# Editing a nanobody against a DUF4406 protein

The target is a DUF4406 domain-containing protein from Eubacteriales, and this sequence may cover just one domain of it. The binding site spans one face of a helix, a nearby strand and the loops around them.

Target sequence: MRVYIAGKITGDPAYKEKFRDAEEALAAIGHETINPACLSLPASCTWHDYMAITLKMLELAEVVCLLPEWKESPGACVEYGYAVAKGKEVVHARHILPEYALNAEAAACPPP

Starting nanobody: QVQLVESGGGSVQPGESLRLSCQASGRSISGAIMAWYRQAPGKQRELVARISPSGGTTYGDSAWGRFTISRDNTRNTVYLQMTSLNVEDTAVYYCNGLYVGSPRPIELEFYWGRGTQVTVSS

This is the structural model for those sequences.
Amino acid sequence: MRVYIAGKITGDPAYKEKFRDAEEALAAIGHETINPACLSLPASCTWHDYMAITLKMLELAEVVCLLPEWKESPGACVEYGYAVAKGKEVVHARHILPEYALNAEAAACPPP
Amino acid sequence: QVQLVESGGGSVQPGESLRLSCQASGRSISGAIMAWYRQAPGKQRELVARISPSGGTTYGDSAWGRFTISRDNTRNTVYLQMTSLNVEDTAVYYCNGLYVGSPRPIELEFYWGRGTQVTVSS
């Protein structure tokens, strides 16, 4: 199936690696991926210009895969709402933390 | 379910070496993308090294030329060989594994270990 990867880009210095890892994992099980993290536009392009293009990329997909921090991204939230409105399958990539790390999160700065 | 358990952390002096191990249980690492991340106090978590199922590696800028990631699928273990350590390498080191939980419906799962402390001080 064609799978669009949605997630946080702005404010995440590791975003390219996260998108690539999701892309590689999906490809390893026989899916085709649409990875917007590879999109490169001129510096004069606005956030709205990026969104116009990425929503068209998303339309080509049958499935949207949301990376764990997607709710922190206004762009990914728009893509989620668009995917739901278009009747696309929506799936989540999730962080799975050990139980005692969750208790440490309550007392300290957590891992991502 | 997968559990990742790191070991091999400790206190060392600058210039010394350490080898970290990450033992996976529940599922084989053979199909997973495995990685080491680290987080120093007050800093964002950063990639140290990653290794694909086929053995392809990528290193973070801080690890370039000093650290080596490897995998042993038969022991279900990932390693980080660290050499020429300096005080800036002091951090909690986390094992991470990206698994496909289900191919249909598609489920991707980023498993994390609890971390192992590495302290480099003179």
């Amino acid at each position: 199936m064609r799978v669009y990867i949605a997630g946080k880009i702005t404010g995440d210095p590791a975003y390219k690696e996260k998108f690539r890892d999701a892309e590689e994992a999906l490809a390893a099980i026989g899916h085709e991926t649409i990875n917007p993290a590879c999109l490169s536009l001129p510096a004069s392009c606005t956030w709205h210009d990026y969104m116009a293009i990425t929503l068209k990329m998303l339309e080509l997909a049958e499935v949207v895969c949301l990376l764990p921090e997607w709710k922190e991204s206004p762009g990914a939230c728009v893509e989620y709402g668009y995917a739901v409105a278009k009747g696309k399958e929506v799936v989540h990539a999730r962080h799975i933390l050990p139980e005692y790390a969750l208790n440490a999160e309550a007392a300290a700065c957590p891992p991502p | 379910q997968v559990q990742l358990v790191e070991s091999g952390g400790g206190s060392v002096q600058p210039g010394e070496s350490l080898r970290l191990s990450c033992q996976a249980s529940g599922r084989s690492i053979s199909g997973a993308i495995m990685a080491w991340y680290r987080q120093a106090p007050g800093k964002q978590r950063e990639l140290v090294a990653r290794i694909s199922p086929s053995g392809g590696t990528t290193y973070g800028d801080s690890a370039w030329g000093r650290f080596t990631i490897s995998r042993d699928n038969t022991r279900n273990t990932v390693y980080l060989q660290m050499t020429s350590l300096n005080v800036e390498d002091t951090a909690v080191y986390y094992c991470n594994g990206l698994y496909v939980g289900s191919p249909r419906p598609i489920e991707l799962e980023f498993y994390w270990g609890r971390g192992t402390q590495v302290t480099v001080s003179s």

Residues are numbered sequentially along each chain, not by an antibody scheme. Every structure and outcome here comes from computation, and nothing is measured at the bench.

At the start, the binder's CDR3 loop reaches from the target's helix, around Ala25, to its strand at Arg94 to Ile96, while CDR1 and CDR2 face the helix near Asp21. Each design is made from the best one so far, the parent, and compared with it. Edits always refer to the binder.

1. What does p.Ile33Tyr do in CDR1? The design ranks far lower. The parent's Ile33 rests against the target's Asp21, but with tyrosine the model cannot place the nanobody confidently. A rigid aromatic ring may be awkward against this acidic stretch of helix.

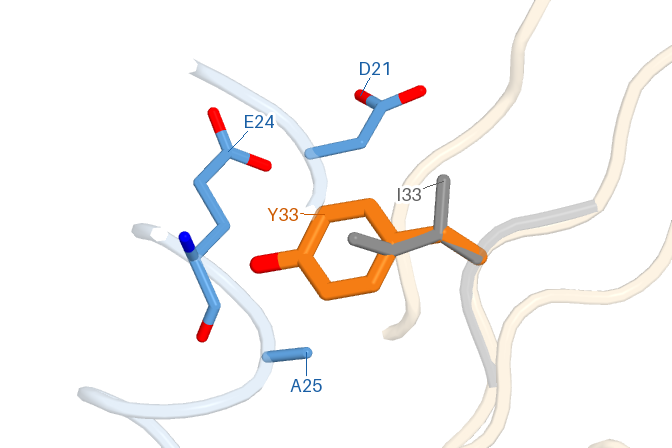
Close-up of p.Ile33Tyr laid onto the parent's pose near Asp21, Glu24 and Ala25, with the old side chain gray, the new one orange and target residues blue. The close-ups each come from a single predicted structure, whose polar contacts are dashed; a bond that most other predictions lack is treated as absent in the text.

2. How does p.Ile33Met fare at the same spot? The predicted effect is strongly negative. Methionine is flexible and about the size of the isoleucine that touches the target's Asp21, yet it also yields no reliable complex. Bulk alone therefore seems a poor explanation, and the starting design remains the parent.

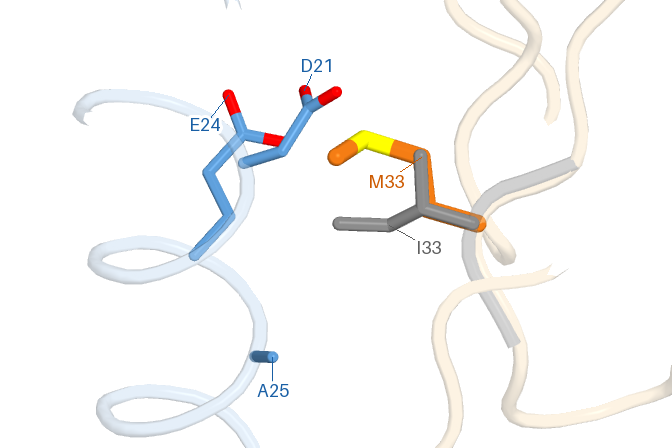
The p.Ile33Met edit laid onto the parent's pose, beside target Asp21, Glu24 and Ala25.

3. What comes of p.Ser102Asn + p.Phe110Tyr, both in CDR3? This design ranks higher and becomes the parent. Position 102 has no lasting contact before or after. Tyr110, like phenylalanine, lies against the target's Pro68, Ala93, Arg94 and His95 and keeps backbone hydrogen bonds to Arg94 and Ile96. Elsewhere, the binder's Ile33 gains contact with Glu24 and Ala25, while its Ile106 leaves Leu26. An added hydroxyl may suit these partly polar surroundings, but neither edit can be credited alone.

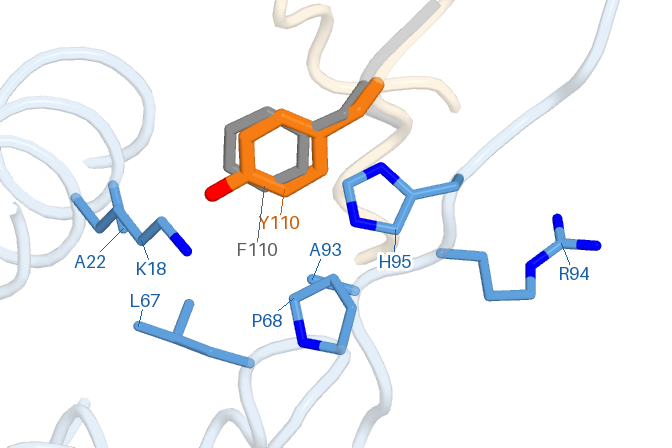
The p.Phe110Tyr edit among target Pro68, Ala93, Arg94 and His95.

4. What about p.Ile106Val + p.Glu109Arg in CDR3? The design ranks much lower, with no dependable placement. In the parent, Ile106 fits against the target's His31, Val63 and Val91, and Glu109 touches Ile96 and forms a salt bridge with Arg94. Valine would fill less space, and arginine would bring like charges together. Either could be responsible.

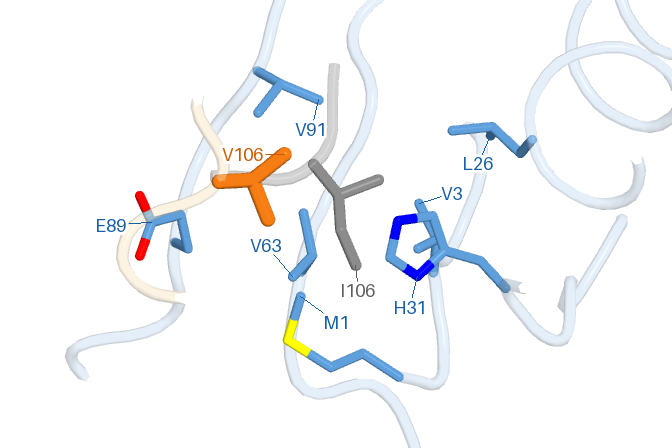
The p.Ile106Val edit near target His31, Val63 and Val91.

5. How does the CDR3 pair p.Leu108Arg + p.Tyr110Ile turn out? Its predicted effect is sharply negative. The parent's Leu108 nestles among the target's Ala22, Leu26, Cys65 and Ala93, with a backbone hydrogen bond to Arg94, and Tyr110 covers Pro68 and His95. The variant has no convincing binding mode, plausibly because it puts a charge in a greasy pocket while also removing a ring.

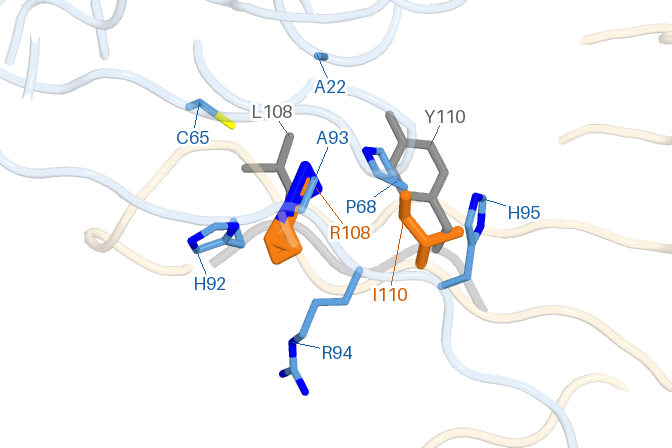
The p.Leu108Arg + p.Tyr110Ile edits laid onto the parent's pose, with target Ala22, Cys65, Pro68 and Ala93 to His95.

6. And p.Tyr110Val by itself? It ranks far below the parent, and the model settles on no clear complex. Valine is probably too short to cover the target's Pro68, Ala93, Arg94 and His95 as the ring does. Backbone hydrogen bonds remain chemically possible, so this single edit suggests that the side chain matters in its own right.

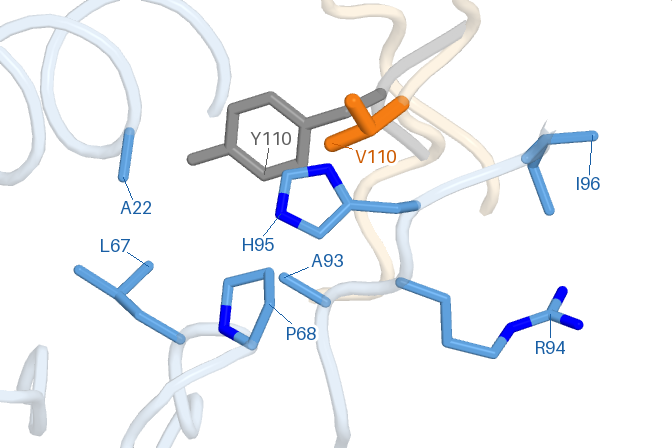
The p.Tyr110Val edit laid onto the parent's pose, near target Pro68 and Ala93 to Ile96.

7. Where does p.Pro105Val + p.Tyr110Phe land? This CDR3 pair ranks lower. Phe110 keeps tyrosine's contacts, while Val105 gives up proline's faint touch on the target's Glu89. The binder's Arg104 loses its contact with Met1 and its salt bridge to Glu89, and its framework Gln44 gains a hydrogen bond to the backbone of Gly11. Removing proline may loosen the loop, though the missing hydroxyl could also contribute.

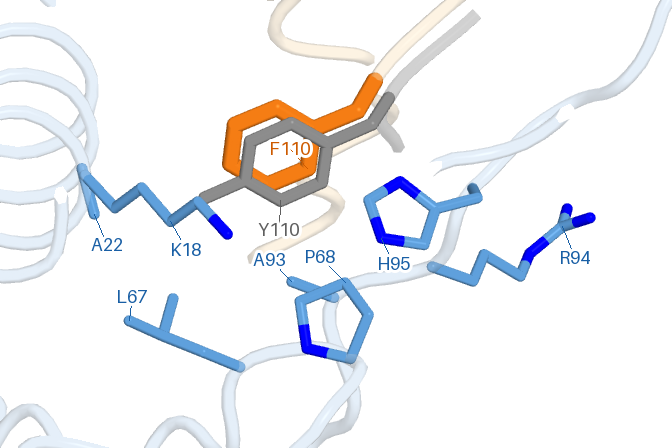
The p.Tyr110Phe edit with target Pro68, Ala93, Arg94 and His95.

8. What happens with p.Leu108Tyr + p.Tyr111Phe in CDR3? The predicted effect is heavily negative, and the nanobody's position becomes uncertain. The parent's Leu108 occupies the pocket between the target's helix and strand, while Tyr111 leans on Ile96. A tyrosine could crowd that pocket or bury its hydroxyl without a partner, but the edit at 111 cannot be excluded.

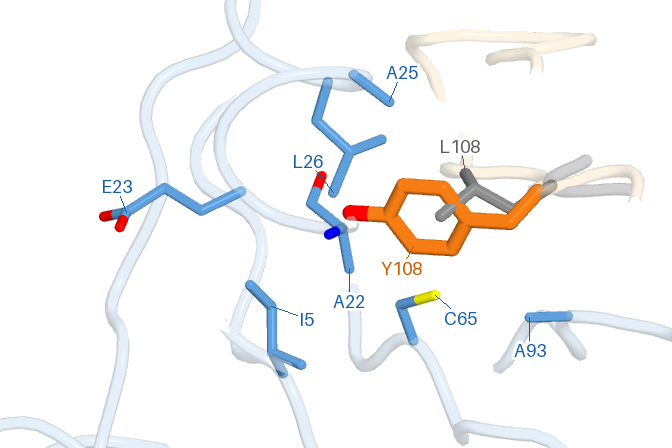
The p.Leu108Tyr edit laid onto the parent's pose, among target Ala22, Leu26, Cys65 and Ala93.

9. Is p.Leu108Phe + p.Tyr111Phe any different? It too ranks far lower and has no trustworthy complex. Phenylalanine offers the target's Ala22, Leu26, Cys65 and Ala93 a fully nonpolar ring, so a buried hydroxyl cannot explain both results. Ring shape at 108 remains a suspect, as does the shared edit at 111, next to the target's Ile96.

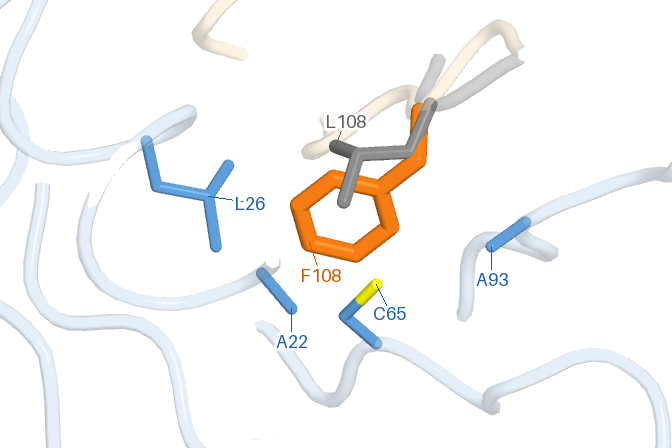
The p.Leu108Phe edit laid onto the parent's pose, facing target Ala22, Leu26, Cys65 and Ala93.

10. What follows from p.Pro53Ala + p.Pro105Lys, in CDR2 and CDR3 respectively? The predicted effect is positive, and both edits carry forward. Position 53 has no persistent contact either way, and Lys105 grazes the target's Val91 where proline grazed Glu89. The binder's Thr58 now meets Glu17 and its Pro103 meets Ile29, while its Ile33 leaves Ala25 and its Arg104 leaves Met1 and Glu89. The loops may be resettling, but the contacts do not clearly explain the gain. Design 7 also loses Pro105 and those Arg104 contacts, so neither loss seems decisive.

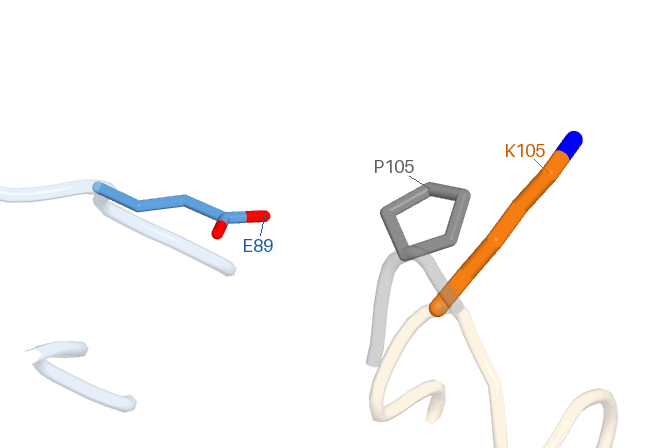
The p.Pro105Lys edit beside target Glu89.

11. How does p.Glu109Gln + p.Tyr110Leu compare? This CDR3 pair ranks far lower, leaving the binding mode unresolved. In the parent, Glu109 touches the target's Ile96, and Tyr110 lies on Pro68, Ala93 and His95. Leucine may be a poor substitute for a flat ring, as valine appears to be, but the change at 109 could matter as well.

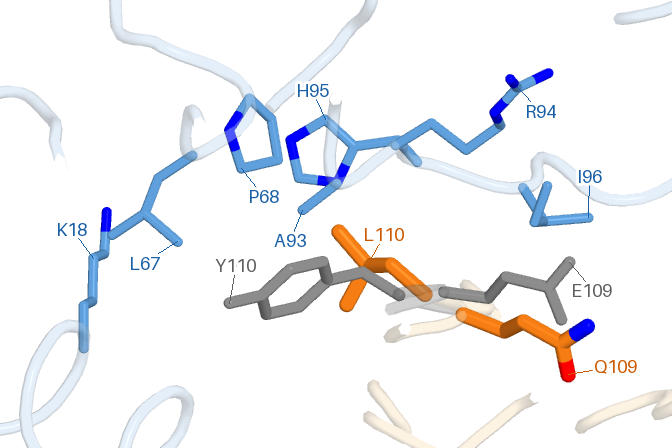
The p.Glu109Gln + p.Tyr110Leu edits laid onto the parent's pose, near target Pro68 and Ala93 to Ile96.

12. What does p.Leu108Thr do in CDR3? The ranking falls steeply, and no confident complex emerges. Leucine contacts the target's Ala22, Leu26 and Ala93, whereas the shorter, more polar threonine would probably leave part of this hydrophobic pocket empty. Here the loss belongs to position 108 alone.

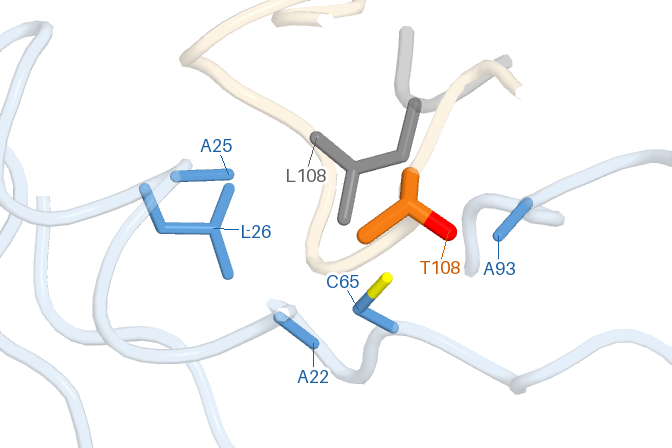
The p.Leu108Thr edit laid onto the parent's pose, with target Ala22, Leu26 and Ala93.

13. What of p.Glu109Tyr + p.Tyr110Phe in CDR3? The predicted effect is roughly neutral, so the parent stays. Tyr109 keeps the contact with the target's Ile96 and adds Arg94, while Phe110 retains its partners and adds Leu67. The binder's Ile106 regains Leu26 as its Pro103 loses Ile29. In this combination, neither the charge at 109 nor the hydroxyl at 110 appears essential.

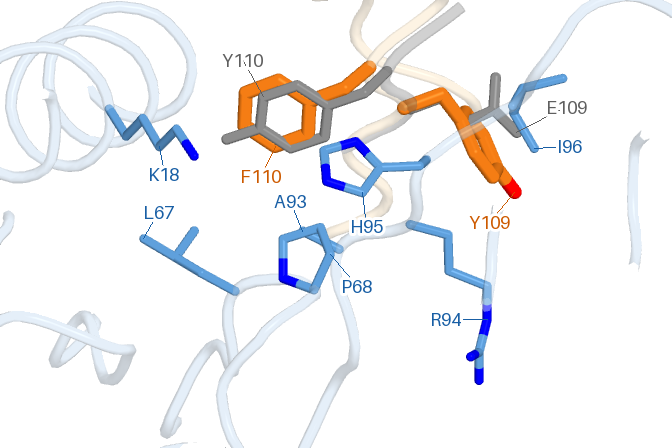
The p.Glu109Tyr + p.Tyr110Phe edits with target Leu67, Pro68 and Arg94 to Ile96.

14. How does another CDR3 pair, p.Tyr99His + p.Tyr110Phe, perform? It ranks much lower. Neither residue at 99 holds a contact with the target. Phe110 keeps Pro68, His95 and its backbone hydrogen bonds but loses Ala93, and the binder's Thr58 and Pro103 let go of Glu17 and Ile29. Since design 13 tolerates Phe110, Tyr99 may help support the loop from within, although no design tests it alone.

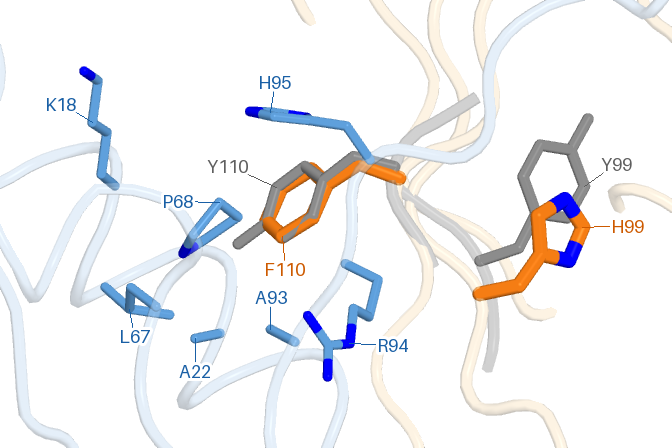
The p.Tyr99His + p.Tyr110Phe design near target Pro68, Ala93 and His95.

15. What is the result of p.Val100Leu in CDR3? The predicted effect is strongly negative. The parent's Val100 sits on the target's Ala25 and Ile29, but the leucine variant cannot be positioned with confidence. Both side chains are hydrophobic, so valine's compact shape is probably what suits this face of the helix.

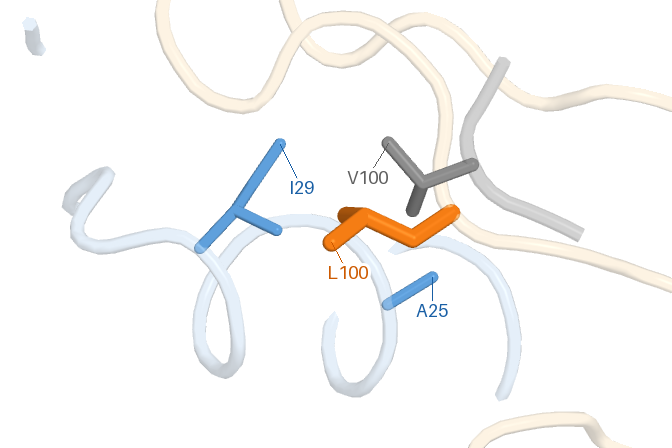
The p.Val100Leu edit laid onto the parent's pose, against target Ala25 and Ile29.

16. Back in CDR1, what does p.Ile33Arg bring? The design ranks higher and takes over as parent. Arginine preserves isoleucine's contact with the target's Asp21 and adds a salt bridge to it, while the binder's Val100 loses Ala25. Charge pairing likely explains the gain, since tyrosine and methionine, tried on an earlier parent, offer the acid no positive charge.

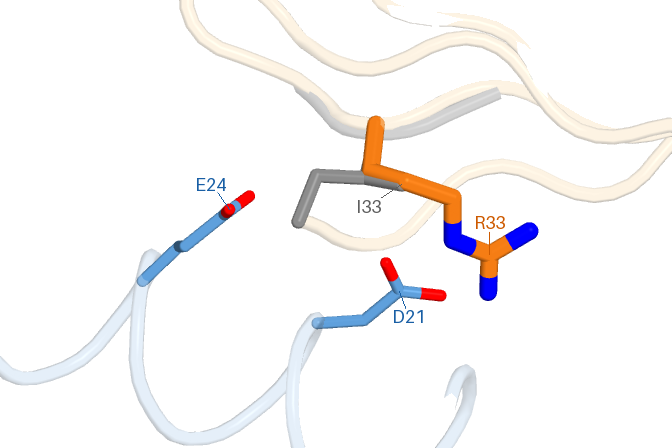
The p.Ile33Arg edit beside target Asp21 and Glu24.

17. What does p.Glu109Gln do on its own in CDR3? It ranks far lower, with no reliable complex. This parent's Glu109 touches the target's Ile96 and forms a salt bridge with Arg94, which neutral glutamine cannot do. Charge is only a partial explanation, given design 13, where tyrosine may compensate by lying against Arg94.

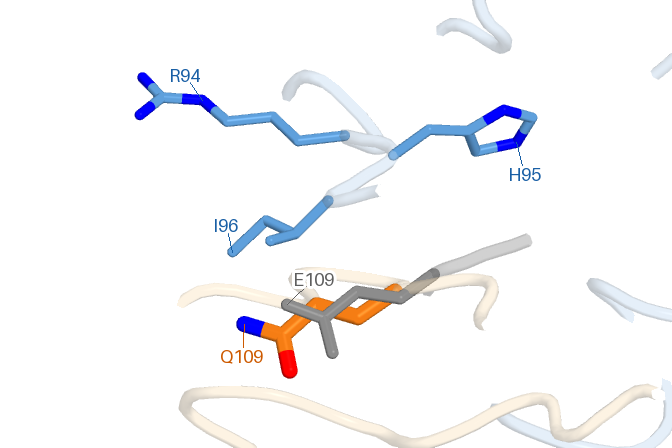
The p.Glu109Gln edit with target Arg94, His95 and Ile96.

Design 16 is the best overall. It ranks far higher than the start, has a confidently predicted interface, and carries p.Ile33Arg + p.Pro53Ala + p.Ser102Asn + p.Pro105Lys + p.Phe110Tyr.

Final nanobody: QVQLVESGGGSVQPGESLRLSCQASGRSISGARMAWYRQAPGKQRELVARISASGGTTYGDSAWGRFTISRDNTRNTVYLQMTSLNVEDTAVYYCNGLYVGNPRKIELEYYWGRGTQVTVSS

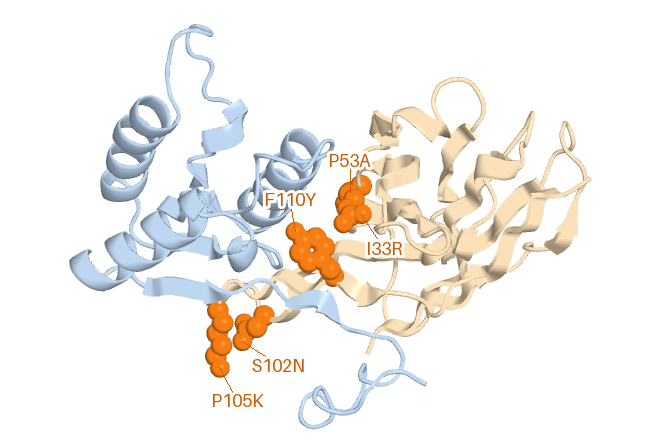
The whole final complex, with the target pale blue, the binder pale orange and side chains that differ from the start as orange spheres.

So what does this target want? The predictions favor a binder that pairs its backbone with the target's Arg94 and Ile96, here through Leu108, Tyr110 and framework Trp112. Along that stretch they favor leucine at 108 for the hydrophobic pocket, an aromatic ring at 110 over Pro68 and His95, and a side chain at 109 that engages Arg94, either glutamate or possibly tyrosine. On the helix, they favor positive charge from the binder's Arg33 and Arg50 facing the acidic patch at Asp21 and Glu24, with compact Val100 against Ile29. The binder's Ile106 adds nonpolar contact with Leu26, Val63 and Val91.

The predictions argue against tyrosine or methionine at binder position 33, leucine at 100, threonine at 108, glutamine at 109 and valine at 110. Rings or arginine at 108, other aliphatic residues at 110, arginine at 109, and changes to Tyr99, Ile106 or Tyr111 also look risky, though that evidence comes only from paired edits.